A phenylalanine on a helix of the target, a helix-turn-helix protein from Comamonas, sits where all three CDR loops of the starting nanobody meet. Every structure here is computed rather than measured, and each effect reflects how a structure prediction model rates the interface.

Target sequence: MIETPFQKHSDTSRSAAEAIADVAHTFKAKVLDAIQKAGVHGMTDEECARQLLLDPNTQRPRRVKLVEEKLVVDSGQRRKTLGGRNAIVWVSAQFKGNA

Starting nanobody: EVQLVESGGGLVQAGDSLRLSCTASGRTLIGYPVAWFRQAPGKEREFVSVIIIAFGNTDYADSVRGRFSISADSAKNTVYLQMNSLKPEDTAVYYCAVVDLVYYDYSDDDVLDYHWGQGTQVTVSS

This is the structural model for those sequences.
Amino acid sequence: MIETPFQKHSDTSRSAAEAIADVAHTFKAKVLDAIQKAGVHGMTDEECARQLLLDPNTQRPRRVKLVEEKLVVDSGQRRKTLGGRNAIVWVSAQFKGNA
Amino acid sequence: EVQLVESGGGLVQAGDSLRLSCTASGRTLIGYPVAWFRQAPGKEREFVSVIIIAFGNTDYADSVRGRFSISADSAKNTVYLQMNSLKPEDTAVYYCAVVDLVYYDYSDDDVLDYHWGQGTQVTVSS
């Protein structure tokens, strides 16, 4: 039995990169929309990923980027995850003051 | 770690249909973009189609739009490519890929991290 190693991007066409970049922006847009609709209540990463049916490894980097872009901010509130850990409650920047 | 196995390739005649399958193990596909690519001998691997299972979004290369259809069965962790009205130009090795976005940071020079299957041969005779 032979396992095939994973390969990095090296042989794809230019149209592939454009199509996949659009997909990556779709995930970020969905995460932003979910957080915006949560209003002042906000969302933890776990709540957001669960609502959007995303793997945490897909949801979290989108939220990190949104924070870098100053569209999403730490509300100062914390909520328990299902595992009992405190998690940051994220809100749209409009609910914490826009930069 | 994700492992992808494509199947369903074969030799068909122009005008025929064929359905490819890509089954994953090691991670569920619902939270990732899943794409089909193809590579003809001596050519670069080219994009065919992509699906975002969680959102239902699909897209297609212009050369296959209207003839090929991508779909998924989340319960079987499987993505399909239905290929109709096949042409000799569709002859290639078809690869399934999962796009891992964990390191993608949206910079202009960022690169996408693909996890590839082994490929399945499709040959369309005239």
């Amino acid at each position: 039995m032979i396992e095939t190693p994973f390969q990095k991007h090296s042989d794809t066409s230019r149209s592939a990169a454009e199509a996949i970049a659009d997909v990556a922006h779709t995930f970020k847009a969905k995460v932003l929309d979910a957080i915006q609709k949560a209003g002042v209540h906000g969302m933890t990463d776990e709540e957001c990923a669960r609502q959007l049916l995303l793997d945490p490894n897909t949801q979290r980097p989108r939220r990190v980027k949104l924070v870098e872009e100053k569209l999403v901010v730490d509300s100062g509130q914390r909520r328990k995850t299902l595992g009992g850990r405190n998690a940051i409650v994220w809100v749209s920047a409009q609910f914490k003051g826009n930069a | 770690e994700v492992q992808l196995v494509e199947s369903g390739g074969g030799l068909v005649q122009a005008g025929d249909s064929l359905r490819l399958s890509c089954t994953a193990s090691g991670r569920t596909l619902i939270g990732y973009p899943v794409a089909w690519f193809r590579q003809a001998p001596g050519k670069e691997r080219e994009f065919v189609s992509v699906i975002i299972i969680a959102f239902g979004n699909t897209d297609y290369a212009d050369s296959v739009r209207g003839r090929f259809s991508i779909s998924a069965d989340s319960a079987k962790n499987t993505v399909y490519l239905q290929m109709n009205s096949l042409k000799p130009e569709d002859t290639a090795v078809y690869y399934c890929a999962v796009v891992d976005l964990v390191y993608y940071d949206y910079s202009d020079d960022d690169v996408l991290d693909y996890h590839w299957g082994q490929g399945t041969q499709v040959t369309v005779s005239s």

Numbering is sequential along each chain and follows no antibody scheme. The phenylalanine, Phe27, forms a hydrophobic surface with target Ile20, Val23 and Ala24, bordered by the polar Asp55, Asn57, Thr58 and Arg62. All mutations are in the binder, and each mutant is compared with the baseline, the best design up to that point.

## Leu101Asp

Leu101Asp, in CDR3, sharply decreases predicted affinity. The leucine lies against target Ala24 and Phe27, and its backbone hydrogen-bonds to Arg62. The mutant cannot be placed reliably, so its contacts are unknown, but burying a carboxylate against this nonpolar surface is likely to be costly.

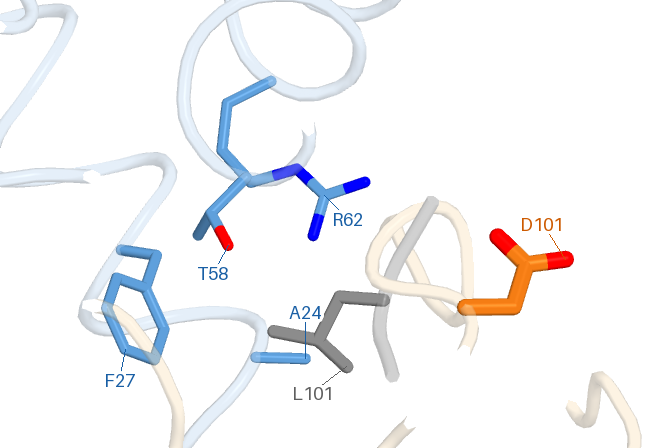
Leu101Asp laid onto the earlier design's pose, with the old side chain in gray, the new one in orange, and target Ala24, Phe27, Thr58 and Arg62 in blue. In every panel, a dashed line is a polar contact in that particular model; a bond that most other predictions lack is treated as absent in the text.

## Gly31Leu

For Gly31Leu, in CDR1, the predicted effect is negative. The glycine backbone hydrogen-bonds to target Thr58. With leucine there is no dependable model of the complex, so contacts cannot explain the decline.

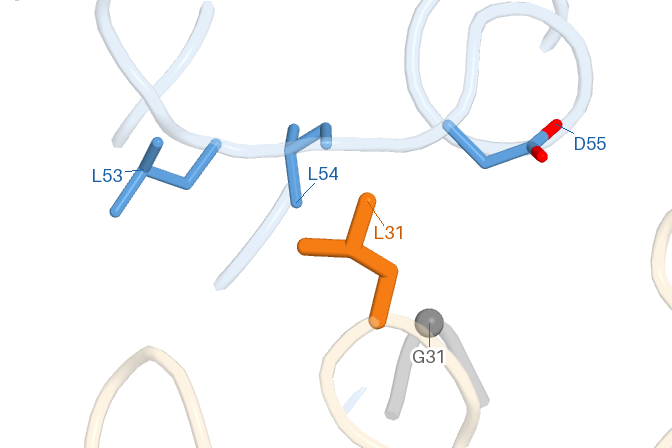
Gly31Leu beside target Leu53, Leu54 and Asp55.

## Gly31Pro

Gly31Pro decreases predicted affinity, and the binder's placement is again uncertain. Proline restricts the backbone and lacks an amide hydrogen, which might disturb the bond to target Thr58. The starting design remains the baseline.

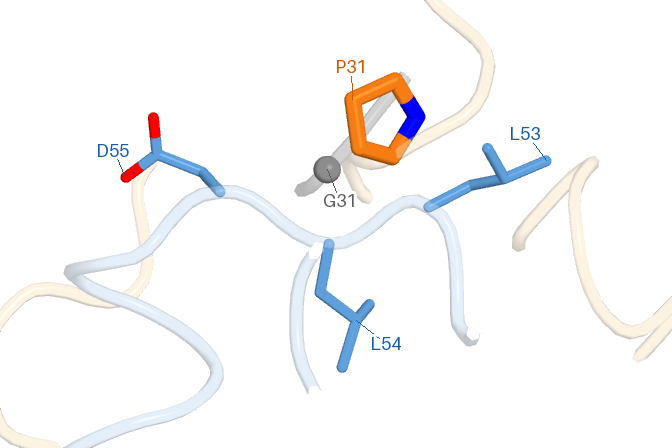
Gly31Pro with target Leu53, Leu54 and Asp55.

## Asp59Trp and Tyr103Ser

Pairing Asp59Trp in CDR2 with Tyr103Ser in CDR3 greatly increases predicted affinity. Asp59 has no lasting contact with the target, whereas the tryptophan rests on target Asp22 and Val23. Neither residue at binder position 103 engages the target steadily. Elsewhere, binder Phe55 gains contact with target Leu52, and the backbone of binder Asp105 loses its bond to target Lys65.

The indole plausibly extends the hydrophobic interface while removing a negative charge near target Asp22, though this mutant alone cannot apportion the credit. Both mutations enter the baseline.

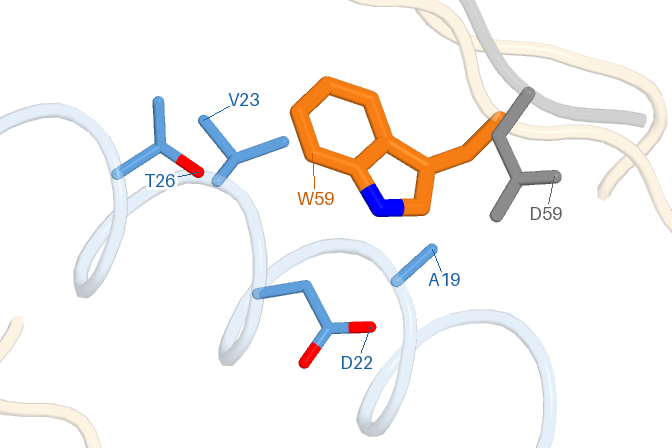
Asp59Trp with target Ala19, Asp22, Val23 and Thr26.

## Tyr106Glu

Tyr106Glu, in CDR3, leaves predicted affinity essentially unchanged. In the baseline the tyrosine leans on target Lys28, and the glutamate forms a salt bridge with that same lysine. Charge pairing appears to be a roughly even trade for ring packing, and the baseline keeps Tyr106.

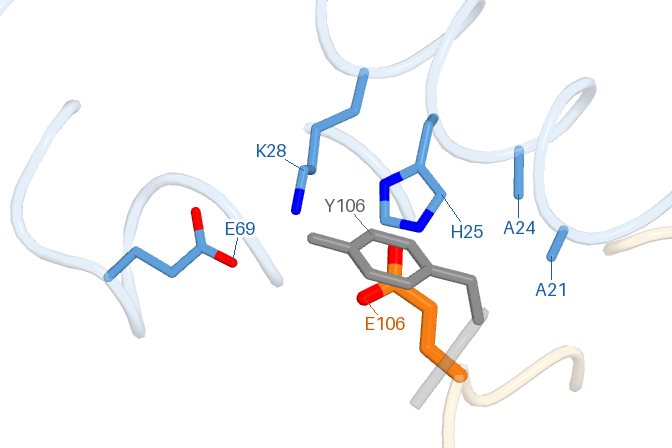
Tyr106Glu near target Ala24, His25 and Lys28.

## Leu101Ile

With Leu101Ile, predicted affinity decreases. The backbone bond to target Arg62 survives, but the side chain leaves Phe27 and Arg62 for Val23. The binder shifts, losing the bond from its Gly31 to target Thr58, along with the packing of Val99 on target Ile20 and of Val102 on target Asn57. Isoleucine is as large as leucine but branches closer to the backbone, so shape seems to matter here as well as hydrophobicity.

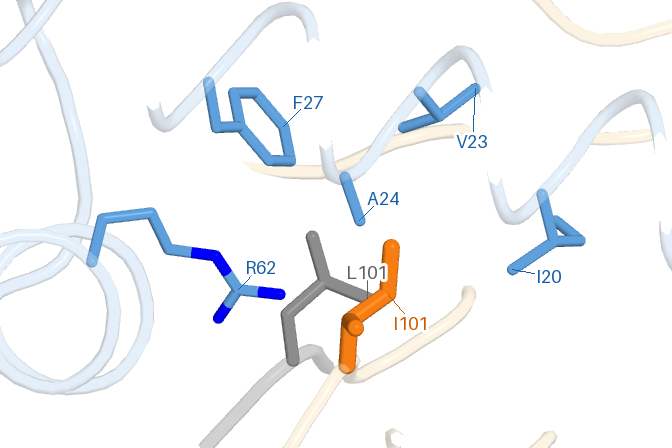
Leu101Ile among target Val23, Phe27 and Arg62.

## Tyr32Arg

The predicted effect of Tyr32Arg, in CDR1, is negative. Tyrosine both touches target Asp55 and hydrogen-bonds to it. Arginine stays in contact but makes no hydrogen bond or salt bridge, despite its complementary charge. In CDR3, Val102 comes away from target Asn57, and Tyr104 from target Ala21 and Ala24. The geometry of the phenol may suit this aspartate better than a long, flexible cation does.

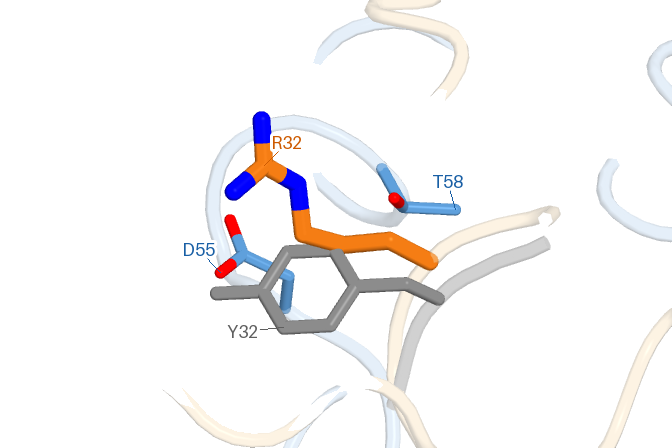
Tyr32Arg beside target Asp55 and Thr58.

## Trp59Asp and Tyr104Asp

Together, Trp59Asp and Tyr104Asp have a strongly negative predicted effect. Trp59 covers target Asp22 and Val23, while Tyr104 lies along target Ile20, Ala21 and Ala24 and bonds to Arg62 through its backbone. Neither aspartate holds a steady contact.

The binder moves, gaining a hydrogen bond from its own Asn57 to target Thr26 but losing contacts made by its Gly31, Ile52 and Phe55. Short, charged side chains probably cannot replace rings on this mostly nonpolar helix face.

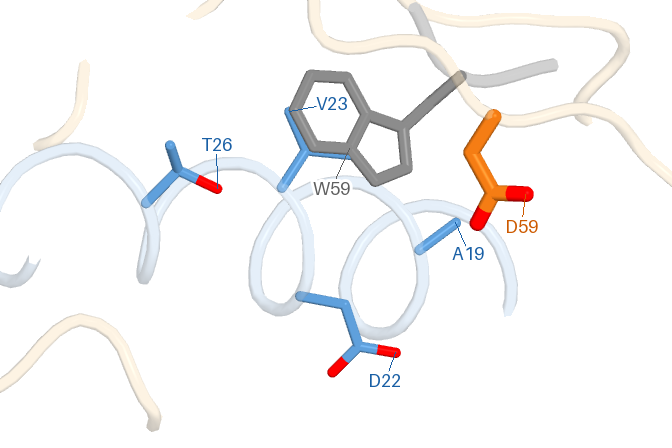
Trp59Asp with target Ala19, Asp22, Val23 and Thr26.

## Asp100His and Asp105Glu

Predicted affinity decreases when CDR3 takes Asp100His and Asp105Glu. The aspartates only graze target Asn57 and Lys65, respectively, and their replacements find no stable partner. Even so, the binder shifts, and its Val102 and Tyr104 lose packing. One or both aspartates may help shape the loop, since their direct contacts explain little.

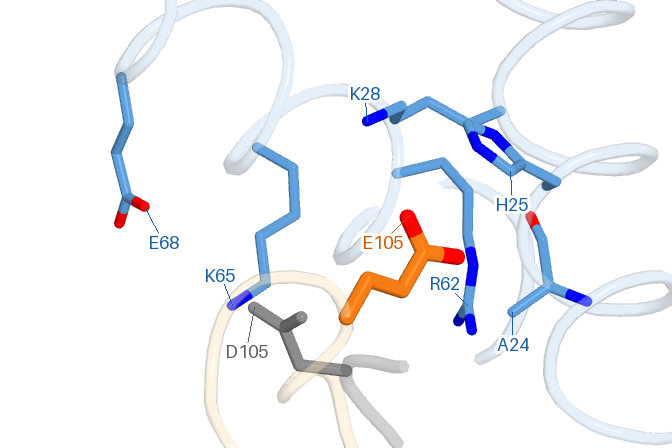
Asp105Glu near target Lys28, Arg62, Lys65 and Glu68.

## Trp59Asp and Leu101Ile

Combining Trp59Asp with Leu101Ile decreases predicted affinity steeply. In the baseline, Trp59 meets target Asp22 and Val23, and Leu101 meets target Phe27 and Arg62. The mutant yields no trustworthy arrangement to compare. Because Leu101Ile alone costs less, the further decline points to a contribution from Trp59, which the retained Ser103 does not replace.

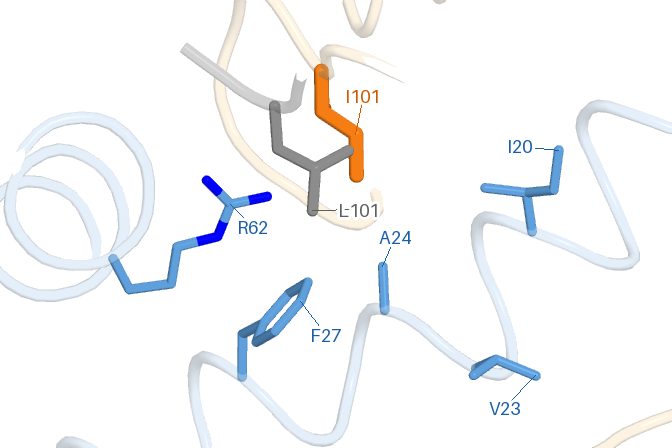
Leu101Ile with target Ile20, Val23, Ala24, Phe27 and Arg62.

## Tyr106Ile

Tyr106Ile has a negative predicted effect. The side chain contacts target Ala24 instead of Lys28. Binder Val102 also parts from target Asn57, and the backbone of binder Tyr104 no longer bonds to target Arg62. Tyrosine and glutamate both engage the lysine and fare alike, which suggests that reaching it is useful at this position.

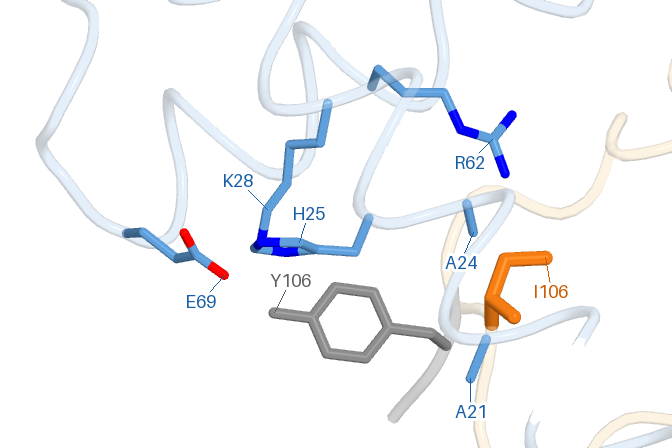
Tyr106Ile near target Ala24, Lys28 and Arg62.

## Leu101Tyr

Leu101Tyr brings a large decrease in predicted affinity. The tyrosine keeps contact with target Phe27 and Arg62, adds Ile20, Val23 and Ala24, and hydrogen-bonds to the Ile20 backbone. The binder repositions, and its Asp108 and Asp110 form salt bridges with target Lys65 and Arg62, respectively.

Against these gains, position 101 loses its backbone bond to target Arg62, and binder Gly31, Val102 and Tyr104 each give up a contact. The ring probably displaces an arrangement that fits leucine, so added contacts need not mean a better interface.

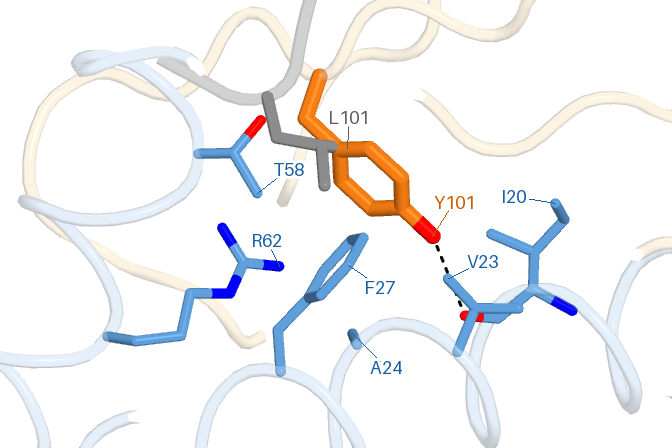
Leu101Tyr among target Ile20, Val23, Ala24, Phe27 and Arg62.

## Tyr104Asp and Ser107Asp

For Tyr104Asp with Ser107Asp, both in CDR3, the predicted effect is negative. Position 104 loses its packing on target Ile20, Ala21 and Ala24 and its backbone bond to Arg62, while position 107 has no persistent contact before or after. The binder shifts away from target Thr58 and Asn57 at its Gly31 and Val102. Loss of the ring is the likelier cause, although the mutations are not tested separately.

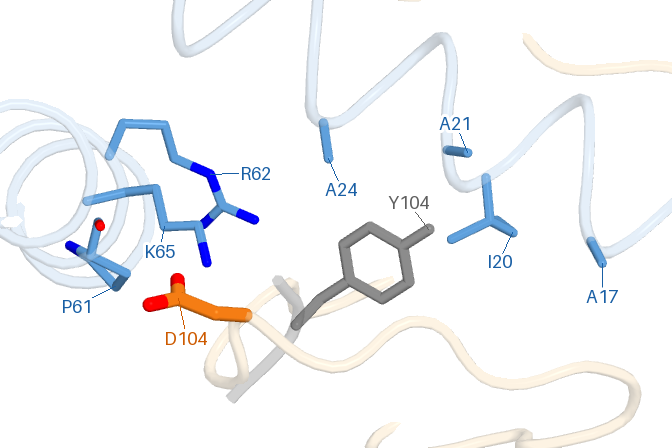
Tyr104Asp with target Ile20, Ala21, Ala24 and Arg62.

## Pro33Val and Tyr104Ile

Pro33Val in CDR1 and Tyr104Ile in CDR3 together decrease predicted affinity greatly. Valine meets target Val23 and Phe27 as proline does, but isoleucine keeps none of the tyrosine's contacts. In the shifted complex, binder Gly31 loses its bond to target Thr58, and binder Tyr32 detaches from target Asp55. Hydrophobicity alone may be insufficient at 104, or proline's rigidity may hold CDR1 in place, and this mutant cannot distinguish the two.

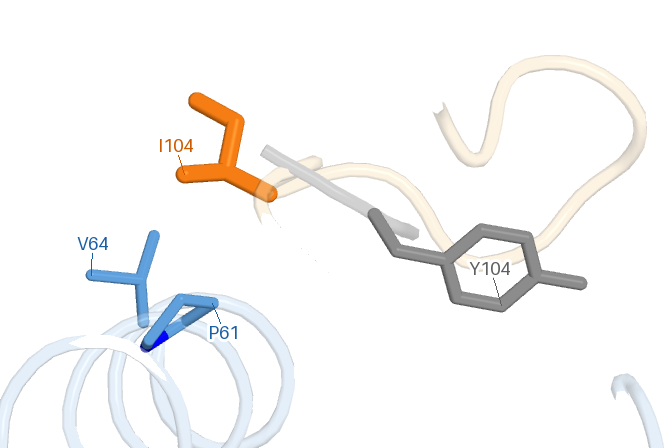
Tyr104Ile, with the old binder laid onto the new pose, near target Pro61 and Val64.

## Gly31Leu with Trp59 and Ser103 present

On this baseline, Gly31Leu increases predicted affinity. Position 31 keeps a backbone-to-backbone hydrogen bond with target Asp55 and gives up its bond to Thr58, while the new side chain settles against the target's Leu53, Leu54 and Asp55. Binder Ile30 loses contact with target Leu53, and framework Phe47 gains target Ser15.

Leucine is a natural partner for this leucine-bearing loop, yet the same mutation is unfavorable in the starting design. Possibly the extra packing pays off only once the rest of the interface is better anchored. Leu31 joins the baseline.

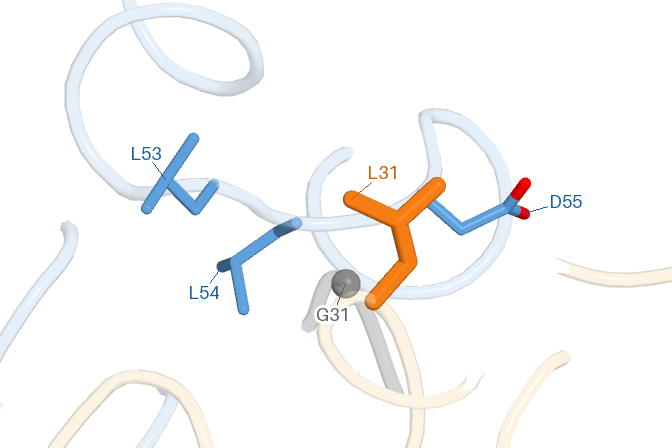
Gly31Leu next to target Leu53, Leu54 and Asp55.

## Tyr104Asp and Asp108Val

The CDR3 pair Tyr104Asp and Asp108Val has a negative predicted effect. Position 104 leaves target Ala21 and Ala24 for Pro61 and Lys65, hydrogen-bonding to the lysine's backbone. Val108 touches target Ala17, whereas Asp108 has no steady partner. These new contacts apparently do not make up for the ring's coverage of the alanines, and neither mutation is kept.

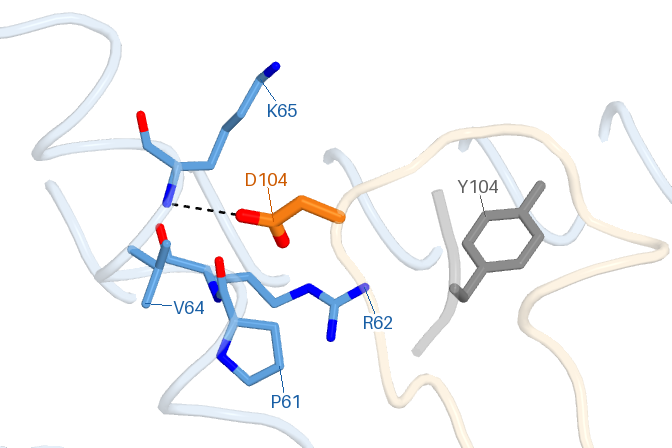
Tyr104Asp, with the old binder laid onto the new pose, near target Pro61, Arg62, Val64 and Lys65.

## The resulting design and what the target favors

The best design overall carries Gly31Leu, Asp59Trp and Tyr103Ser, and its predicted affinity is far above that of the start, with a confidently modelled interface.

Final nanobody: EVQLVESGGGLVQAGDSLRLSCTASGRTLILYPVAWFRQAPGKEREFVSVIIIAFGNTWYADSVRGRFSISADSAKNTVYLQMNSLKPEDTAVYYCAVVDLVSYDYSDDDVLDYHWGQGTQVTVSS

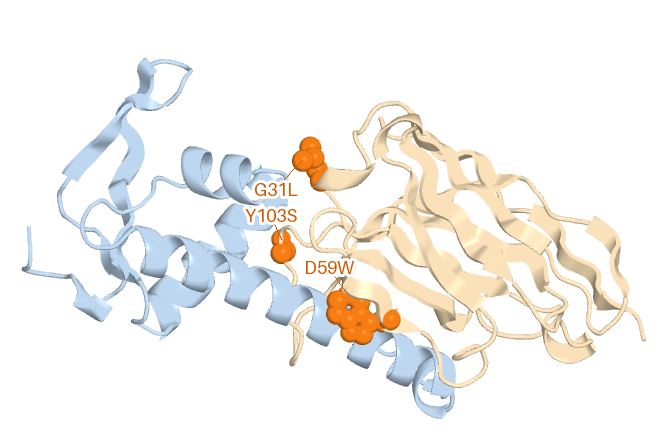
The whole final complex, with the target in pale blue, the binder in pale orange and the side chains that differ from the start as orange spheres.

The predictions favor broad nonpolar coverage of the target from Ala16 to Phe27. Binder Pro33, Ile52, Phe55 and Leu101 surround target Phe27, and leucine is preferred at 101 over aspartate, isoleucine or tyrosine. Tryptophan suits binder position 59, where in the final design it covers target Ala19, Asp22 and Val23 and hydrogen-bonds to Asp22. Binder Tyr104 appears worth keeping over target Ala21 and Ala24, though it is only ever replaced alongside another mutation.

At the target's Leu53 to Asp55 loop, the predictions favor a hydrogen-bonding tyrosine at binder position 32 and, once Trp59 and Ser103 are present, leucine at 31. Binder position 106 accepts tyrosine or glutamate facing target Lys28. The changes to avoid are aspartates in place of the large side chains at 59, 101 and 104, and mutations that shift the binder or pull its Val102 off target Asn57, even when they offer new contacts.